# Nanobody variants against a YbgC/FadM thioesterase

The target is a YbgC/FadM family acyl-CoA thioesterase from Campylobacterales, possibly a single domain of the protein. Its site lies mainly on β-strands, where leucines mix with acidic side chains, and extends to the C-terminal tail.

Target: MNIRVYYEDTDAGGIVYHTKYINFCERARSDIFFNNGMMPGIGEKSGFVVRKINADFLGSAKLGDLLTVKNTLLQLKRSSAILLQEIYREKEKLFGMEIVLVYMENGRVSRIPEKFRTLFSTTEE

Starting nanobody: QLQLVESGGGLVQAGGSMRLSCAASRNVEINRMGWHRQAPGKQRELVAKIIGDITFYADSVKGRFTISRDNTKNTVYLQMNSLKVEDTAVYYCAAIVKGSLNRYWGQGTQVTVSS

Co-folded model of the target and the binder:
Amino acid sequence: MNIRVYYEDTDAGGIVYHTKYINFCERARSDIFFNNGMMPGIGEKSGFVVRKINADFLGSAKLGDLLTVKNTLLQLKRSSAILLQEIYREKEKLFGMEIVLVYMENGRVSRIPEKFRTLFSTTEE
Amino acid sequence: QLQLVESGGGLVQAGGSMRLSCAASRNVEINRMGWHRQAPGKQRELVAKIIGDITFYADSVKGRFTISRDNTKNTVYLQMNSLKVEDTAVYYCAAIVKGSLNRYWGQGTQVTVSS
Repeated sequence: MNIRVYYEDTDAGGIVYHTKYINFCERARSDIFFNNGMMPGIGEKSGFVVRKINADFLGSAKLGDLLTVKNTLLQLKRSSAILLQEIYREKEKLFGMEIVLVYMENGRVSRIPEKFRTLFSTTEE
Repeated sequence: QLQLVESGGGLVQAGGSMRLSCAASRNVEINRMGWHRQAPGKQRELVAKIIGDITFYADSVKGRFTISRDNTKNTVYLQMNSLKVEDTAVYYCAAIVKGSLNRYWGQGTQVTVSS
């Protein structure tokens, strides 16, 4: 997924505010589903919730930069998945995070549907 | 810090078999291991990956190659059967270690398939 940095993403001086990297990663996660004609849940009351994020802020992006977000599956259990999400400017890594997702259905922890398990397993690096 | 060491490459005739190994230099918990290859004049491509009990194969090798893992030795294997000339490439091992936000790559091992 490619993301252009606009004024709305930056603080004074044109530097991306650190919370925006997490937002960029969220868009990239959603695109796993959208790019395959899916929604990130089945019906109105199901989907993934974030349980934990471990992040490294390695470099700064600035106004006009073109960033690439890379998604990598690290673990897939019955009801949870762990992704590594990385943000690059060309070949320079600016941000990395490990994110723990838990599938919820009607307010309860539930098994990740088979089509989503397949989707995560086939996500390109 | 972490090093991945590939072994098992070499020359083989088409239709033959070969097994590659990749060992991690440290006893660490590895979330994910995989094999990539780069043929002359081509970009590096994913061949196979293993994440826990989940395996994935590129279409070009499905049914011919098998990835497996020995967690007691932090070693991943690639069994390559029914080899074709187009399988000729440098094969690279890759790993992501639990708690690390970095990818680790091996130095690569040459596989040459002759007709």

All structures and binding effects here are computed; none is measured. Numbering runs sequentially along each chain, without an antibody scheme. Each trial is compared with the current lead, initially the starting nanobody.

## Trial 1: I51L and L101V

Binder I51, in CDR2, rests against target L73 and L74. Binder L101, in CDR3, contacts target A55, D56, L84, M97 and E98, and its backbone hydrogen-bonds to K93. The predicted effect of I51L with L101V is to weaken binding greatly. No reliable pose emerges. Both changes move a side-chain branch point, so shape may matter, but neither can be blamed alone.

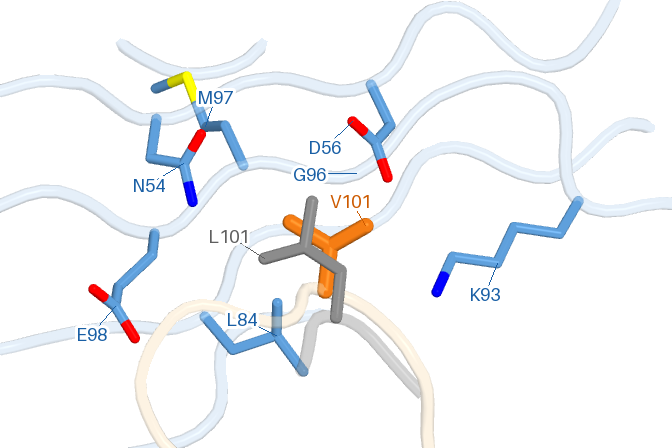
L101V, with the old side chain gray, the new one orange, and target residues including D56, L84 and M97 blue. Each close-up shows one of several predicted models, with close polar atoms joined by dashes; the text goes by what most predictions agree on, which may be fewer bonds.

## Trial 2: R32Y and L101D

Binder R32, in CDR1, touches target T72 and forms a salt bridge with E125, while binder L101 lies by target D56 and E98. With R32Y and L101D, the modelled hold is far looser. The binder's placement is uncertain, but removing a positive charge and adding a negative one plausibly suits this acidic surface poorly.

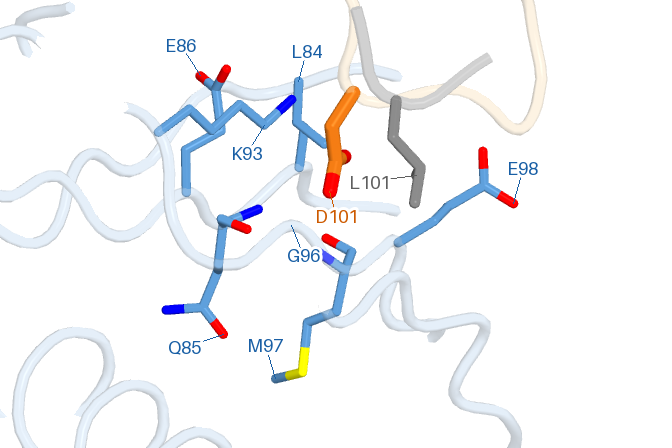
L101D overlaid on the earlier pose, near target L84, E86 and E98.

## Trial 3: L101S and R103L

In CDR3, binder L101 covers target L84 and M97, and binder R103 hydrogen-bonds to target T72 and pairs with E86 and E125. When L101S and R103L enter the current lead, predicted binding is severely weakened. No dependable pose results; lost salt bridges, reduced packing or both could be responsible.

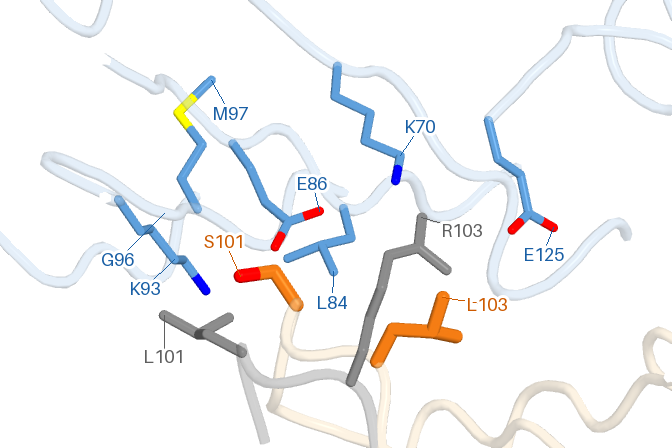
L101S and R103L overlaid on the earlier pose, near target L84, E86 and E125.

## Trial 4: I54V

Binder I54, in CDR2, leans on target L76. I54V is predicted to make a worse binder. Its contacts cannot be assigned with confidence, though valine, one carbon smaller, may reach that leucine less well.

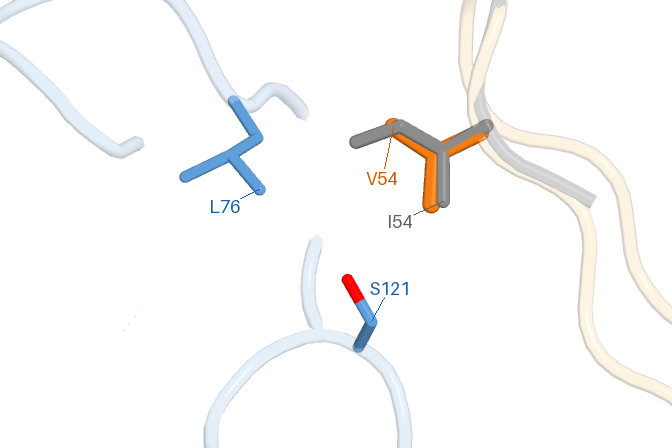
I54V beside target L76 and S121.

## Trial 5: L101Y

Here binder L101 changes alone, at its seat against target A55, D56, L84, M97 and E98. With L101Y, the binder ranks far below the current lead in predicted binding. The model settles on no clear pose, and a reasonable inference is that the aromatic ring is too bulky for this spot.

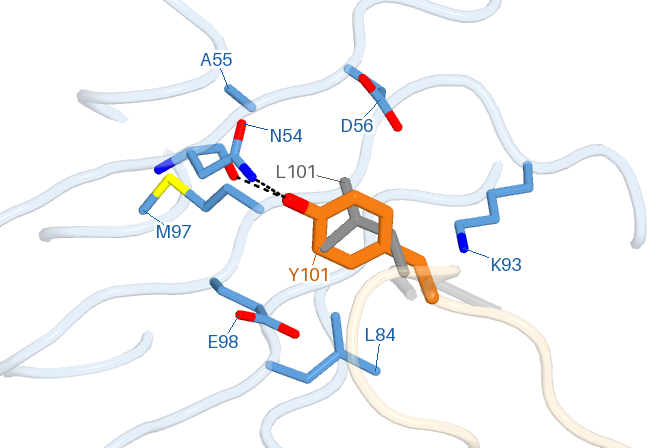
L101Y among target D56, L84, M97 and E98.

## Trial 6: I51V and F56N

In CDR2, binder I51 contacts target L73 and L74, and binder F56 contacts target T122. For the I51V and F56N variant, computed binding improves, and it becomes the current lead.

V51 keeps both leucine contacts, while binder N56 only grazes target S121 and T122. The aromatic ring appears dispensable, and the smaller β-branched valine seems sufficient. The contacts do not explain the gain or assign it to either change.

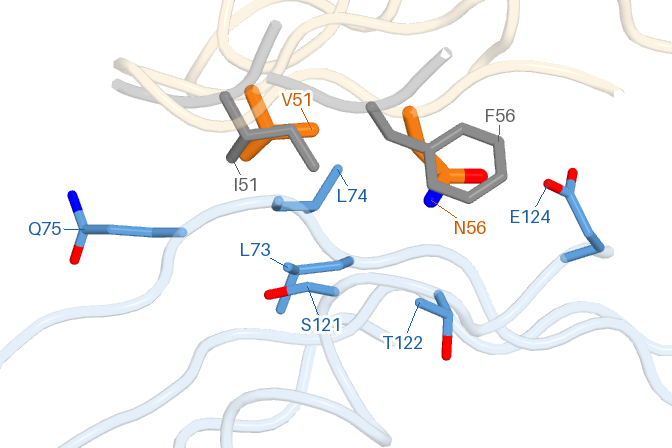
I51V and F56N with target L73, L74, S121 and T122.

## Trial 7: R32W and L101N

In the current lead, binder R32 touches target T72, and binder L101 retains its original contacts. The expected effect of R32W with L101N is to strengthen binding, so both are carried forward.

W32 also rests on target T72. N101 hydrogen-bonds to target D56 and the backbones of N54 and E98, lies against L84, G96 and M97, and keeps the backbone bond to K93. Elsewhere, binder N56 gains a hydrogen bond to the target S121 backbone, and the backbone of binder G99 bonds to target N54 and E98. A neutral amide suits exposed backbone groups and tryptophan offers a broad packing face, but this trial cannot separate their contributions.

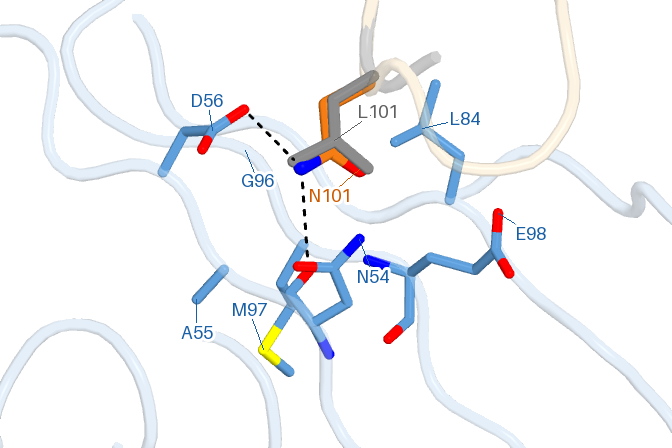
L101N among target N54, D56, L84 and E98.

## Trial 8: V51L and N102Y

Binder V51 sits on target L73 and L74, while binder N102, in CDR3, just brushes target K93. With V51L and N102Y, the predicted grip is much looser, and no trustworthy pose remains. Leucine at 51 also appears in trial 1, suggesting a poor fit, although a second change accompanies it each time.

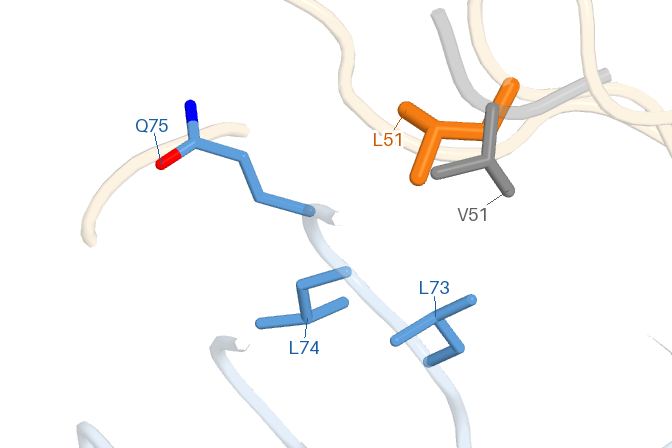
V51L beside target L73, L74 and Q75.

## Trial 9: I96V and R103S

In CDR3, binder I96 contacts target T72, L74 and L84, and binder R103 bonds to target T72 and E86. When I96V and R103S are introduced, modelled binding falls sharply. The pose is unresolved. Serine cannot replace the salt bridge and valine offers less nonpolar surface, so either could contribute.

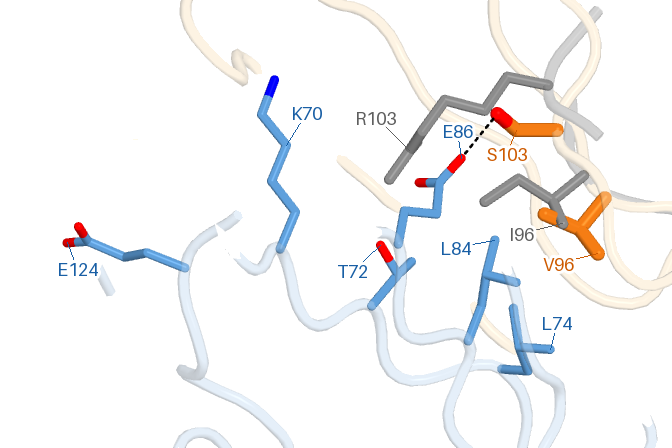
I96V and R103S with target T72, L74, L84 and E86.

## Trial 10: G99A and R103N

The backbone of binder G99, in CDR3, bonds to target N54 and E98, while binder R103 engages target T72 and E86. G99A with R103N is predicted to give a far worse binder, with no reliable placement. Alanine may restrict a loop shape that glycine permits, and asparagine lacks arginine's reach and charge.

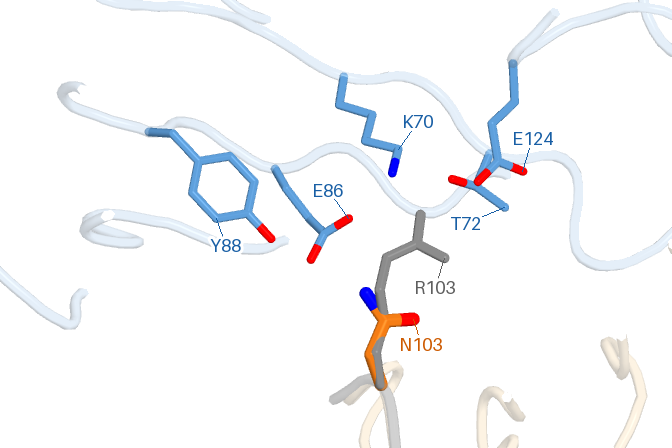
R103N overlaid on the earlier pose, near target K70, T72 and E86.

## Trial 11: W32R and K98H

Binder W32 rests on target T72, and binder K98, in CDR3, lightly touches target Q75, I82 and E98. With W32R and K98H, the design ranks below the current lead in predicted binding. R32 still contacts target T72, while H98 only skims target E98. Losing the broad ring may matter, though the histidine could share the cost.

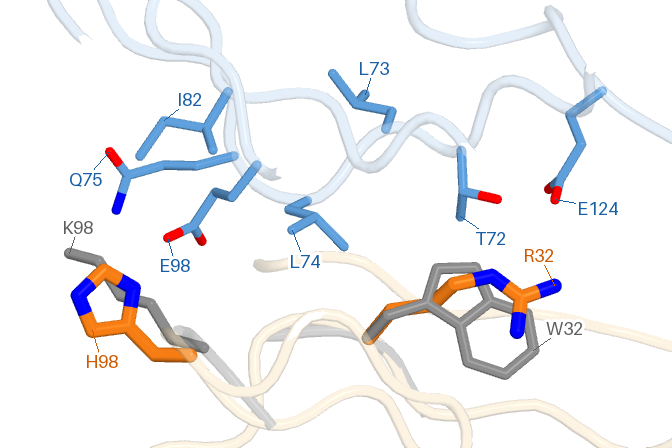
W32R and K98H with target T72, Q75, I82 and E98.

## Trial 12: N101L

Binder N101 hydrogen-bonds to target N54, D56 and E98. For the N101L variant, computed binding stays about the same, and the current lead keeps asparagine.

Leucine contacts target N54, A55, D56, M97 and E98 and preserves the backbone bond to K93. Its packing apparently offsets the lost hydrogen bonds. Because this variant differs from the trial 6 design only by R32W, tryptophan is the likelier source of the gain in trial 7.

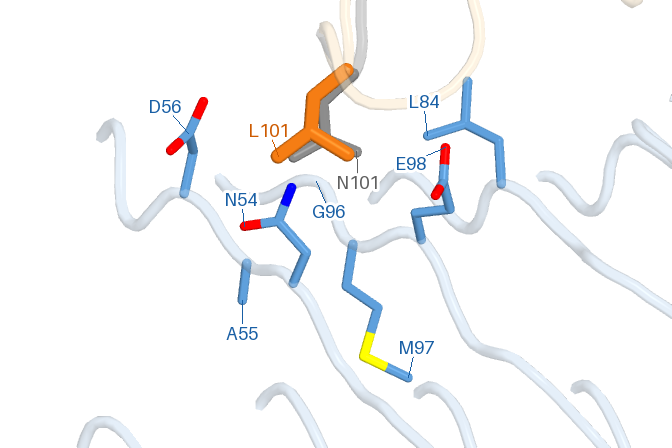
N101L among target N54, A55, D56, M97 and E98.

## Trial 13: N31R

Binder N31, in CDR1, lies against target L74 and hydrogen-bonds to its backbone. What N31R does to predicted binding is strengthen it, making this variant the current lead.

R31 keeps the packing and trades the hydrogen bond for a salt bridge with target E98. Binder G99 loses its backbone bonds to target N54 and E98. Arginine probably more than compensates by laying its long stem along the leucine and delivering its charge to the glutamate.

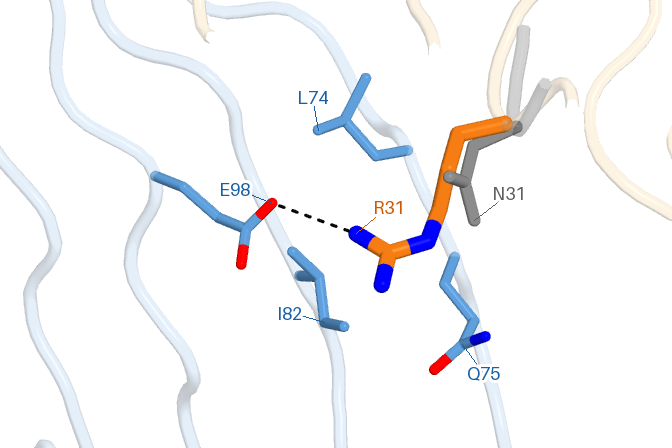
N31R with target L74, Q75, I82 and E98.

## Trial 14: I54F and R103E

Binder I54 now contacts target L76 and S121. Binder R103 bonds to target T72 and E86, despite the positive charge of K70 nearby. With I54F and R103E, the computed hold is far looser, and the pose is uncertain. Glutamate would likely repel target E86, whatever attraction K70 offers, and phenylalanine may crowd L76.

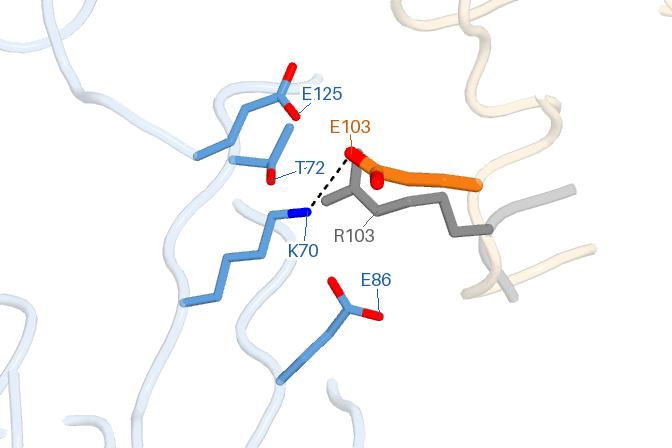
R103E near target K70, T72, E86 and E125.

## Trial 15: W32L and K49T

Binder W32 now touches target T72 and E125, hydrogen-bonding to the latter. Binder K49, in CDR2, bonds to the target T123 backbone and forms a salt bridge with E125. When W32L and K49T are introduced, predicted binding is greatly weakened.

L32 scarcely reaches target T72 and L73, and T49 makes no lasting contact. Binder I96 loses target T72 and L84, while binder N101 gains a hydrogen bond to target E98 and loses one to N54. The shorter side chains seem to release the target's tail and unsettle neighbouring packing.

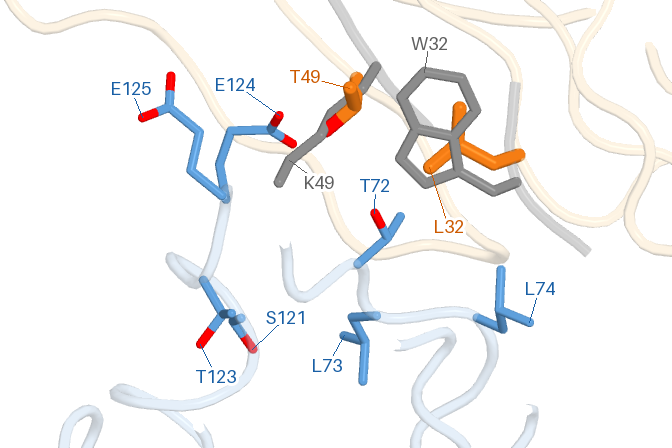
W32L and K49T with target T72, L73, T123 and E125.

## Trial 16: R31Y and V51E

Binder R31 spans target L74 and E98, and binder V51 covers target L73 and L74. R31Y with V51E is expected to make a much worse binder. No credible pose is available, but tyrosine cannot keep the salt bridge, and burying glutamate against leucines is probably costly.

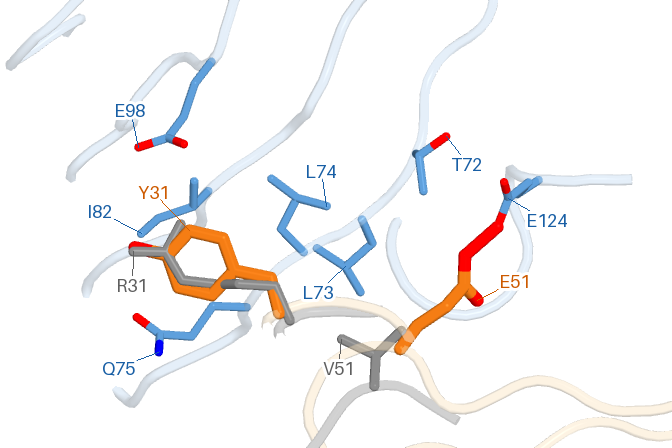
R31Y and V51E with target L73, L74 and E98.

## The final design and what this target wants

The best design comes from trial 13 and carries N31R, R32W, I51V, F56N and L101N. It ranks far above the start in predicted binding, with moderate confidence in the modelled interface.

Final nanobody: QLQLVESGGGLVQAGGSMRLSCAASRNVEIRWMGWHRQAPGKQRELVAKIVGDITNYADSVKGRFTISRDNTKNTVYLQMNSLKVEDTAVYYCAAIVKGSNNRYWGQGTQVTVSS

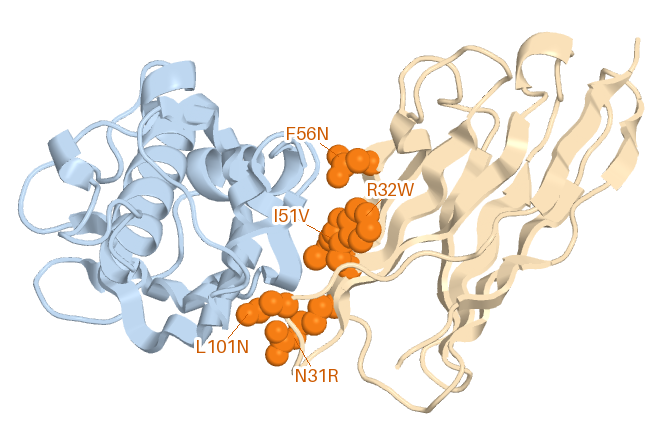
The final complex, with the target pale blue, the binder pale orange, and side chains that differ from the start as orange spheres.

The predictions favor compact aliphatic side chains on the target's leucines: binder V51 on target L73 and L74, binder I54 on target L76, and binder I96 on target L74 and L84. Around them, they favor long, positive side chains, with binder R31, K49 and R103 meeting target E98, E125 and E86, respectively. Binder position 32 does best with tryptophan against target T72 and E125, while position 101 accepts a medium-sized neutral residue, either asparagine or leucine.

The predictions argue most directly against tyrosine at binder position 101 and valine at 54. They also disfavor replacing R103, putting leucine at 51, placing an acid at 51 or 101, and shortening W32 and K49 together, although these cautions rest on paired changes.